The target was a bacterial EfeO-type cupredoxin-like domain-containing protein. Its site spanned strands and loops, where a small hydrophobic patch lay among several glutamates. All structures and binding effects described here were inferred by computation, not observed in experiments.

Target sequence: MNRFAAAVFFLVTGFAGAAAAETYTLTIKDHKFDPAELKIPAEKAATLVVKNLDATPEEFESKPLRIEKVVPANSEATFQLRALKPGRYKFFGEFHEDSAKGEVIVE

Starting binder, a nanobody (VHH): EVQLVESGGGLVQPGGSLTLSCAASGSPIYNYNLAWYRQAPGKKRELVAGILHSGKTLYMDSVKGRFTISRDNAKNSVYLQMNSLRAEDTAVYYCTAHNPGKGGGPDGRYWGQGTLVTVSS

The predicted pose of the binder on its target:
Amino acid sequence: MNRFAAAVFFLVTGFAGAAAAETYTLTIKDHKFDPAELKIPAEKAATLVVKNLDATPEEFESKPLRIEKVVPANSEATFQLRALKPGRYKFFGEFHEDSAKGEVIVE
Amino acid sequence: EVQLVESGGGLVQPGGSLTLSCAASGSPIYNYNLAWYRQAPGKKRELVAGILHSGKTLYMDSVKGRFTISRDNAKNSVYLQMNSLRAEDTAVYYCTAHNPGKGGGPDGRYWGQGTLVTVSS
């Protein structure tokens, strides 16, 4: 094997990527989520970033994801999602629920 | 089913203050998210302030520091204290109550008929 043991040592110790959760982004603009349907893999933890590009605050809410958090105007919030079973996990914006809605599709 | 009636609107000079009240009937509102929206002539209705069932409050940027939303569950009412009023605050103000426990659809949001606030010298 390569006598540069540091390289082999990197391969053994550098597999930290398997612990890193993948990041997914939802954007709020004009009181709508983009994308309205966010696909993520089942049974894997993930990081969800919700970016509010509107000049008014919103509350990102999902009972099935156990999230209820205000996202101030022109800001973002980050959530750690547990490994989820396959399914559709609805979410909405409390103050614009007729337009600001969508689903996380876990499959 | 919830019915909402706003009161306290009127004519006020710039720099003045008003307190808007919203009385709810038909159901207790302690689990509802409450909010005030306003609509100026020729403009879209916009969120002014909200108070969540948790007690957390939020405000549009232009009213922060001037307006305060509060609720009194015993009186089944929500209030908007408006200080340092400006001409741009002129609008019809609407009280809303939304029961997110019903899944967050439009069927769970109720609106009052509005109260007019005019800020003019």

Residues were numbered sequentially along each chain, not by an antibody scheme. In the starting model, binder Leu47 (framework) and Leu52, Lys56 and Leu58 (CDR2) together covered the patch formed by target Pro57, Val70 and Phe95. Binder Tyr37 hydrogen-bonded to the backbone of that phenylalanine. Binder Asn33 (CDR1) and His98 and Arg109 (CDR3) converged on target Glu94, the arginine also pairing with target Glu97. Each variant was built from and compared with the best design so far, termed the reference.

Variant 1, His98→Arg/Pro100→Lys: predicted binding improved over the starting design. In CDR3, Arg98 replaced the histidine's hydrogen bond to target Glu94 with salt bridges to target Glu94 and Glu97, although binder Arg109 lost its own bridge to the former. Pro100 had only grazed target Glu61, whereas Lys100 paired with target Glu61 and Glu68. Long cationic side chains plausibly suited this acidic surface, though their separate effects were unresolved. This variant became the reference.

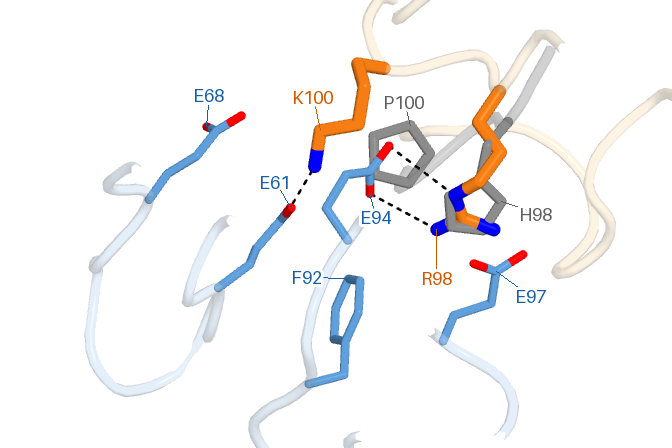
His98→Arg/Pro100→Lys, with old side chains in gray, new ones in orange and target Glu61, Glu68, Phe92, Glu94 and Glu97 in blue. In every panel, a dashed line is a polar contact in that particular model; the description keeps to bonds found in a majority of the models.

With Leu52→Ile/Arg109→Leu, the predicted affinity for the target fell sharply, and the complex could not be modelled reliably. In the reference, Leu52 lay against target Phe95, while Arg109 bonded to the backbone of target Glu94 and paired with target Glu97. Leucine could supply neither polar interaction, but the altered branching at position 52 may also have mattered. Neither mutation was kept.

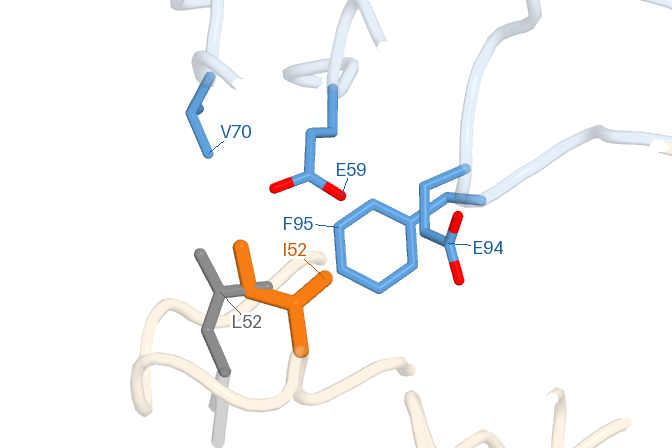
Leu52→Ile beside target Glu59, Val70, Glu94 and Phe95.

With Leu58→Phe/Gly103→Tyr in place, the target was predicted to be engaged far worse than by the reference. Leu58 had nestled among target Pro57, Val70 and Phe95, and the backbone of CDR3 Gly103 had hydrogen-bonded to target Lys63. Aromatic rings might have crowded the patch or distorted the loop, but no dependable binding geometry emerged to distinguish these explanations.

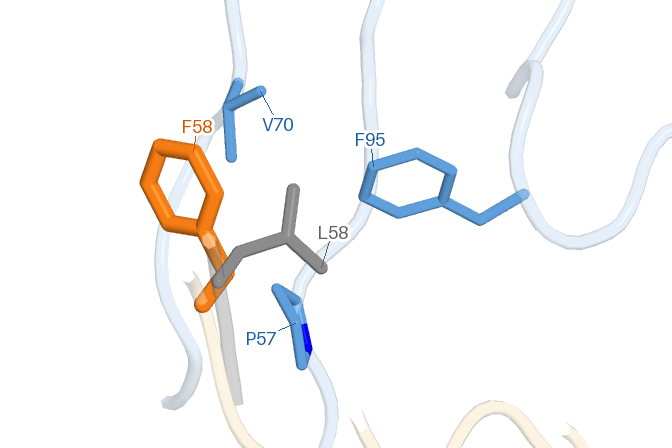
Leu58→Phe beside target Pro57, Val70 and Phe95.

Grafting Tyr59→Thr/Arg98→Val onto the reference greatly loosened its modelled grip on the target and left its placement uncertain. Tyr59 in CDR2 had only brushed target Pro57, whereas Arg98 had paired with target Glu94 and Glu97. A short, neutral valine could not maintain those salt bridges, a likely cost, although removing the tyrosine could have contributed as well.

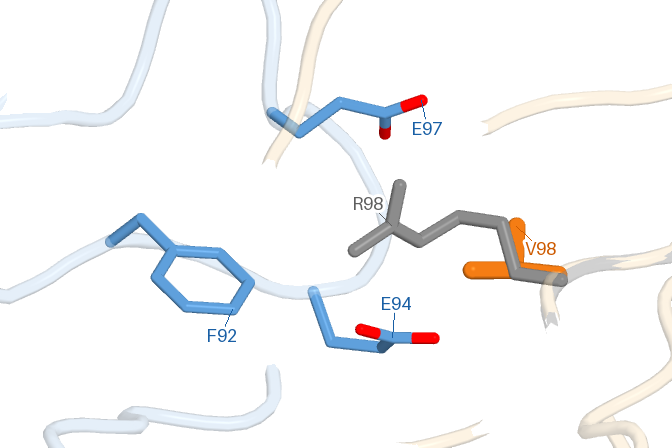
Arg98→Val, with the variant superimposed on the reference pose, near target Phe92, Glu94 and Glu97.

With Arg98→Ser/Gly103→Lys applied, binding was predicted to be reduced. Ser98 scarcely reached target Glu94 and made neither of the arginine's salt bridges. Lys103 found no stable partner, whereas the glycine backbone had bonded to target Lys63. The binder shifted, its Leu52 and Leu58 leaving target Phe95 and Pro57, respectively, and its Lys44 approaching the like-charged target Lys32. Net charge was unchanged, suggesting that the location of the charge mattered.

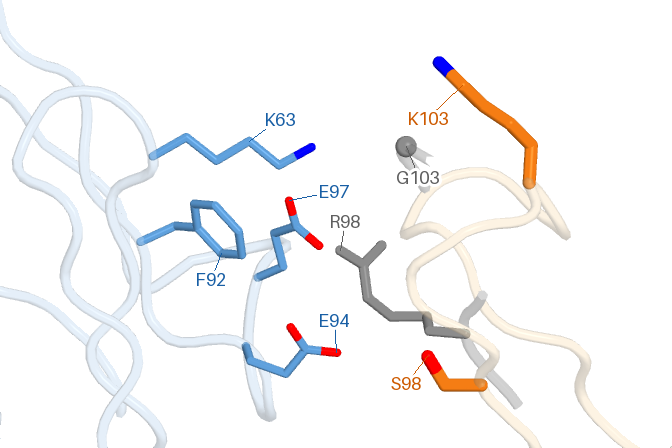
Arg98→Ser/Gly103→Lys with target Lys63, Phe92, Glu94 and Glu97.

Variant 6, Leu58→Ile/Arg98→Asp: computed binding deteriorated severely versus the reference, and no credible complex was obtained. Aspartate put a negative charge where arginine had paired with target Glu94 and Glu97, making repulsion a reasonable explanation. Whether isoleucine could have preserved the leucine's contacts with target Pro57, Val70 and Phe95 remained unknown.

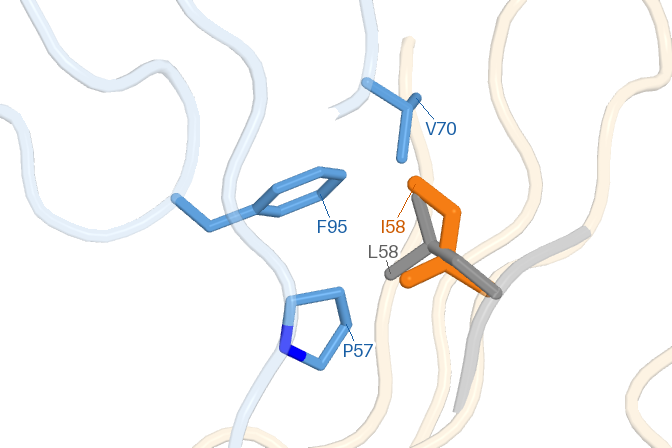
Leu58→Ile, with the variant superimposed on the reference pose, near target Pro57, Val70 and Phe95.

With His53→Tyr/Gly108→Asn, the predicted affinity rose. Tyr53 in CDR2, like the histidine before it, made only glancing contact with target Glu68, and CDR3 position 108 had no persistent partner before or after. The contacts therefore did not explain the gain. Both mutations were carried into the new reference.

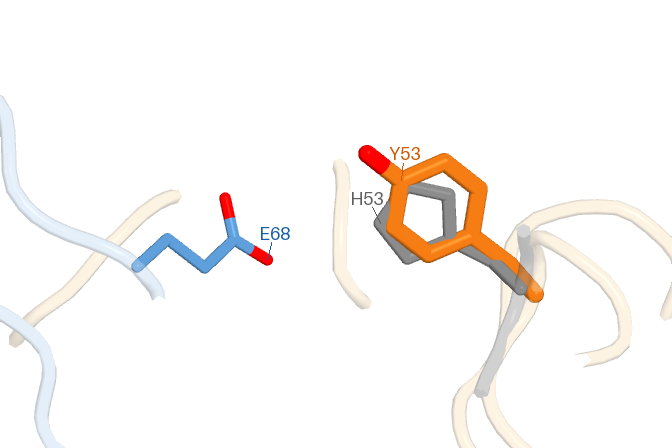
His53→Tyr beside target Glu68.

With Gly104→Pro in place, the target was predicted to be engaged better than by the reference. The CDR3 glycine had merely skimmed target Phe92, whereas the proline ring rested against target Phe92, Glu97 and Lys101. Binder Gly101 gained a backbone hydrogen bond to target Lys63, while binder Lys100 lost its salt bridge to target Glu61. Proline probably helped by adding nonpolar surface and restricting a flexible, glycine-rich loop. This variant became the reference.

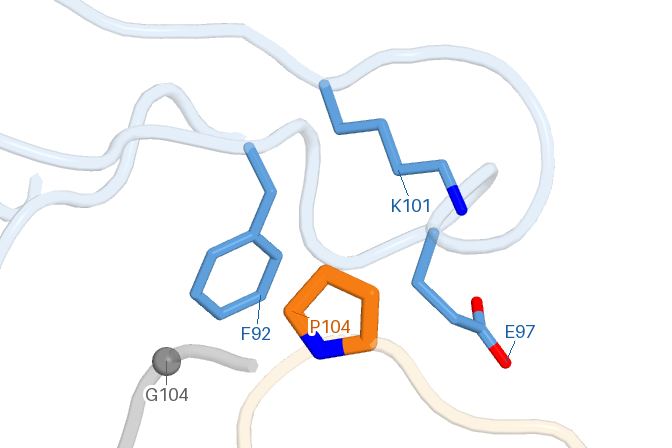
Gly104→Pro, with the previous binder superimposed on the new pose, near target Phe92, Glu97 and Lys101.

Grafting Tyr32→Ser/Thr57→Pro onto the reference loosened its predicted grip. Neither position, in CDR1 and CDR2 respectively, contacted the target consistently in either form. Elsewhere, binder Leu52 parted from target Glu59 and binder Pro104 from target Lys101, despite gains that included a salt bridge between binder Lys100 and target Glu68. An indirect effect on loop shape was possible.

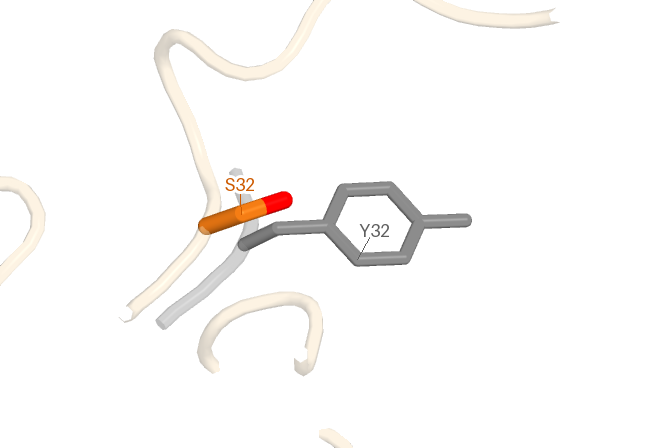
Tyr32→Ser, with no target residue near enough to be drawn.

With Tyr59→Val applied, binding was expected to be reduced. Tyrosine and valine both lay at the edge of contact with target Pro57, so the interface offered no direct explanation. As this was the only mutation, the tyrosine apparently served another purpose, perhaps supporting the neighbouring CDR2 residues.

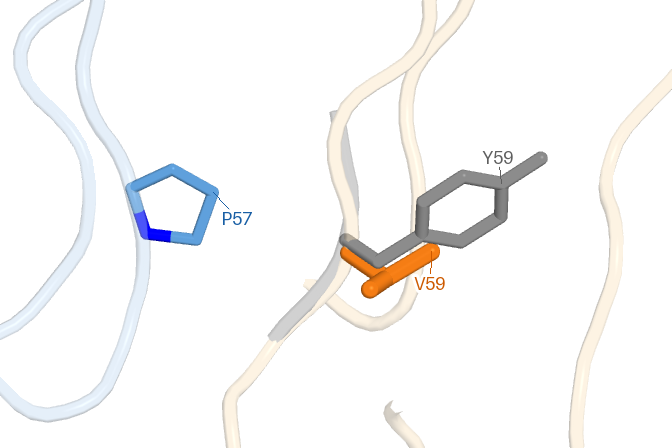
Tyr59→Val beside target Pro57.

Variant 11, Gly50→Ile/Arg98→Lys: predicted binding deteriorated greatly versus the reference. Ile50 in CDR2 pressed against target Phe95, which glycine had hardly reached, and Lys98 retained salt bridges to target Glu94 and Glu97. Despite some new contacts, binder Asn33 lost its hydrogen bond to target Glu94, and binder Ala35 and Leu47 separated from target Phe95 and His96, respectively. The added bulk may have displaced these neighbours, or lysine may have reproduced the arginine's charge without its hydrogen-bonding geometry.

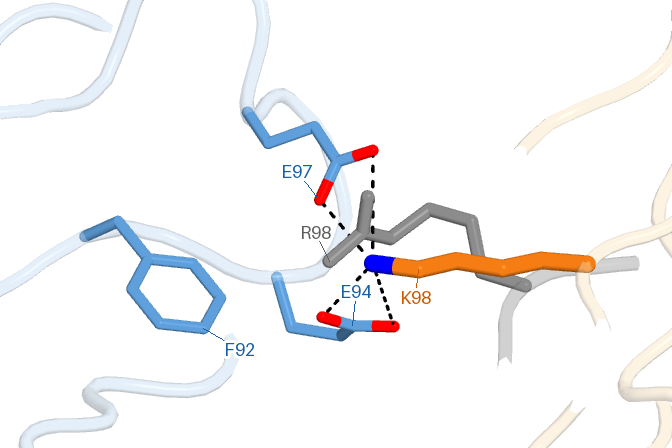
Arg98→Lys beside target Phe92, Glu94 and Glu97.

With Tyr59→Val/Pro104→Glu, the computed affinity fell steeply. Position 59 still only brushed target Pro57, but Glu104 kept none of the proline's contacts with target Phe92, Glu97 and Lys101. Because Tyr59→Val alone had cost less against the same reference, the further decline pointed to position 104. Lost packing and an added negative charge near an acidic surface were both plausible causes.

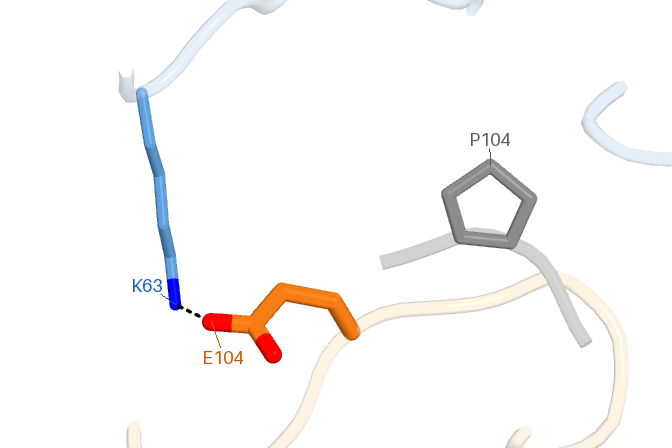
Pro104→Glu, with the previous binder superimposed on the new pose, near target Lys63.

With Asn33→Ile/Leu52→Gln in place, modelled engagement of the target was far worse than for the reference. Ile33 lost the asparagine's hydrogen bond and packing with target Glu94. Gln52 only grazed target Glu59 and Val70, whereas leucine had lain against target Glu59 and Phe95. The binder moved, and its Ala35, Leu47 and Leu58 each lost packing. Either mutation could have mismatched its surroundings, one removing a polar partner from a carboxylate and the other bringing an amide to the hydrophobic patch.

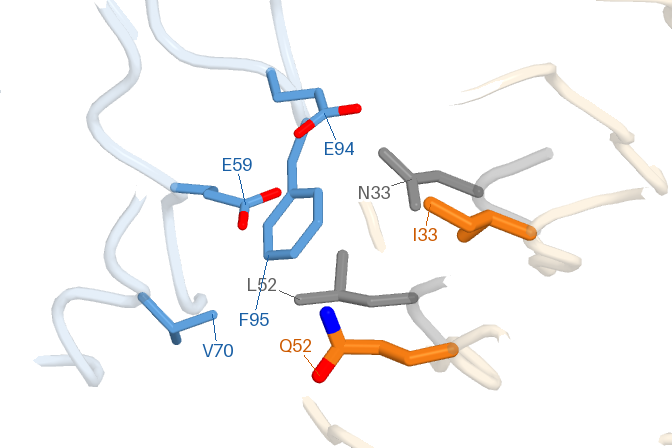
Asn33→Ile/Leu52→Gln with target Glu59, Val70, Glu94 and Phe95.

Grafting Leu58→Val/Asp107→Gly onto the reference improved its predicted grip. The smaller Val58 preserved the leucine's contacts with target Pro57, Val70 and Phe95, and CDR3 position 107 had no lasting target contact in either form. Removing a negative charge may have eased association with the acidic site, but the contacts did not establish the cause or single out either mutation. Both entered the reference.

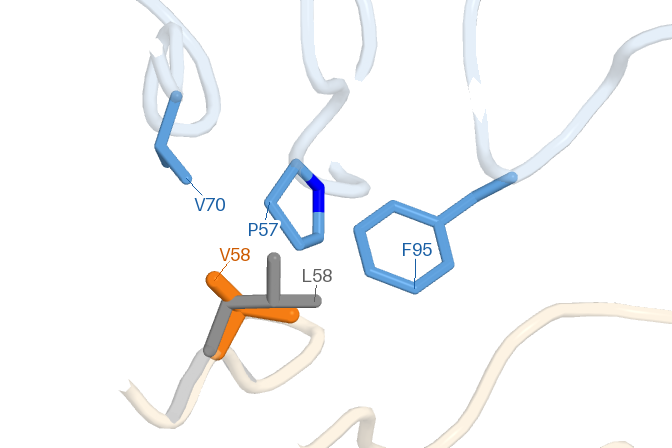
Leu58→Val beside target Pro57, Val70 and Phe95.

With Arg98→Lys/Pro104→Lys applied, binding was predicted to be much reduced. Lys98 again paired with target Glu94 and Glu97, but Lys104 lay against target Lys63 instead of the proline's partners. The binder shifted, its Asn33 leaving target Glu94 and its Ala35 leaving target Phe95. Similar losses had accompanied Lys98 before, hinting that lysine was an imperfect substitute for arginine, although neither variant isolated it.

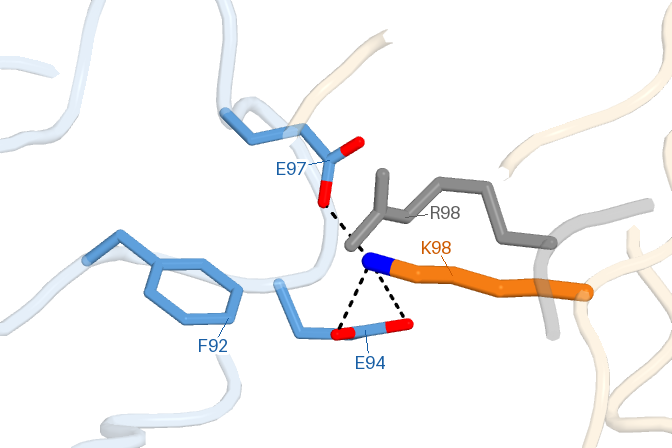
Arg98→Lys with target Phe92, Glu94 and Glu97.

Variant 16, Asn99→Asp: predicted binding held about steady versus the reference. Neither side chain at this CDR3 position contacted the target consistently, which probably explained why an added negative charge was tolerated next to binder Arg98. The mutation was not carried forward.

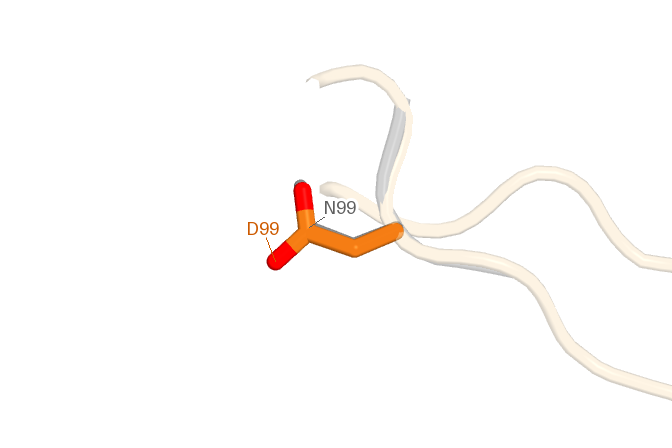
Asn99→Asp, with no target residue near enough to be drawn.

With Ser54→Thr/Pro104→Gly, the predicted affinity fell. CDR2 position 54 had no stable partner in either form, and Gly104 only skimmed target Lys63 and Phe92 in place of the proline's packing. Binder Arg98 and Lys100 gained polar contacts, but binder Ala35 and Leu52 lost packing with target Phe95 and Glu59, respectively. The decline agreed with the earlier benefit of proline, though an effect of threonine was not excluded.

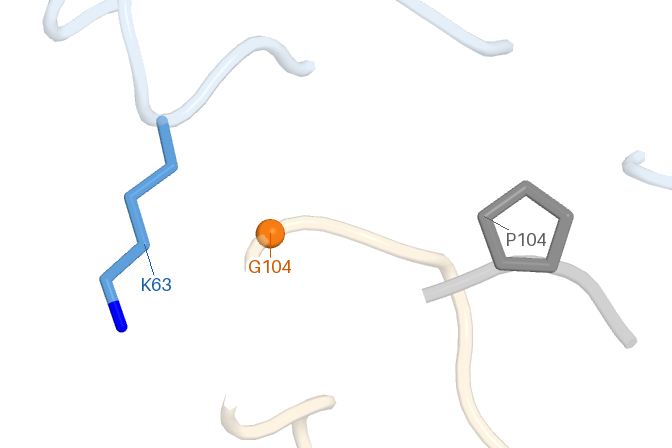
Pro104→Gly, with the previous binder superimposed on the new pose, near target Lys63.

The best design overall was the reference established by Leu58→Val/Asp107→Gly. It carried His53→Tyr/Leu58→Val/His98→Arg/Pro100→Lys/Gly104→Pro/Asp107→Gly/Gly108→Asn, had a confidently modelled interface and was predicted to bind far better than the starting nanobody.

Final sequence: EVQLVESGGGLVQPGGSLTLSCAASGSPIYNYNLAWYRQAPGKKRELVAGILYSGKTVYMDSVKGRFTISRDNAKNSVYLQMNSLRAEDTAVYYCTARNKGKGPGPGNRYWGQGTLVTVSS

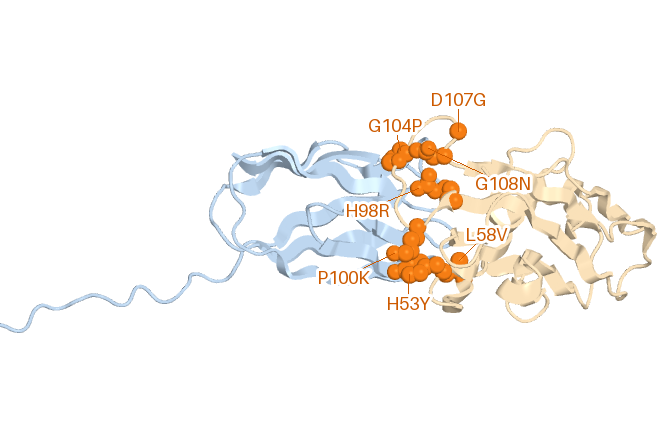
The final complex, with the target in pale blue, the binder in pale orange and side chains differing from the start as orange spheres.

Taken together, the predictions favored compact hydrophobic side chains over target Pro57, Val70 and Phe95. Binder Ala35, Leu47, Leu52 and Val58 supplied these, while binder Tyr37 held the target backbone. At target Glu94 and Glu97, they favored hydrogen-bond donors and well-placed positive charge, namely asparagine at binder position 33 and arginines at 98 and 109. Single mutations gave the clearest support to binder Pro104, seated against target Phe92, Glu97 and Lys101, and to binder Tyr59 despite its marginal contact. Binder Lys100 was retained, but its salt bridges did not persist in the final model.

The predictions disfavored replacing binder Pro104 with glycine or a charged residue, and binder Tyr59 with valine. They also disfavored variants that replaced Arg98, even with lysine, removed the polar groups at binder positions 33 or 109, altered Leu52, or added bulk at binder positions 50, 58 or 103. These latter cautions rested on paired mutations and were less certain for any one position. Added positive charge alone did not suffice against this acidic site: the favored designs combined salt bridges with intact packing around target Phe95.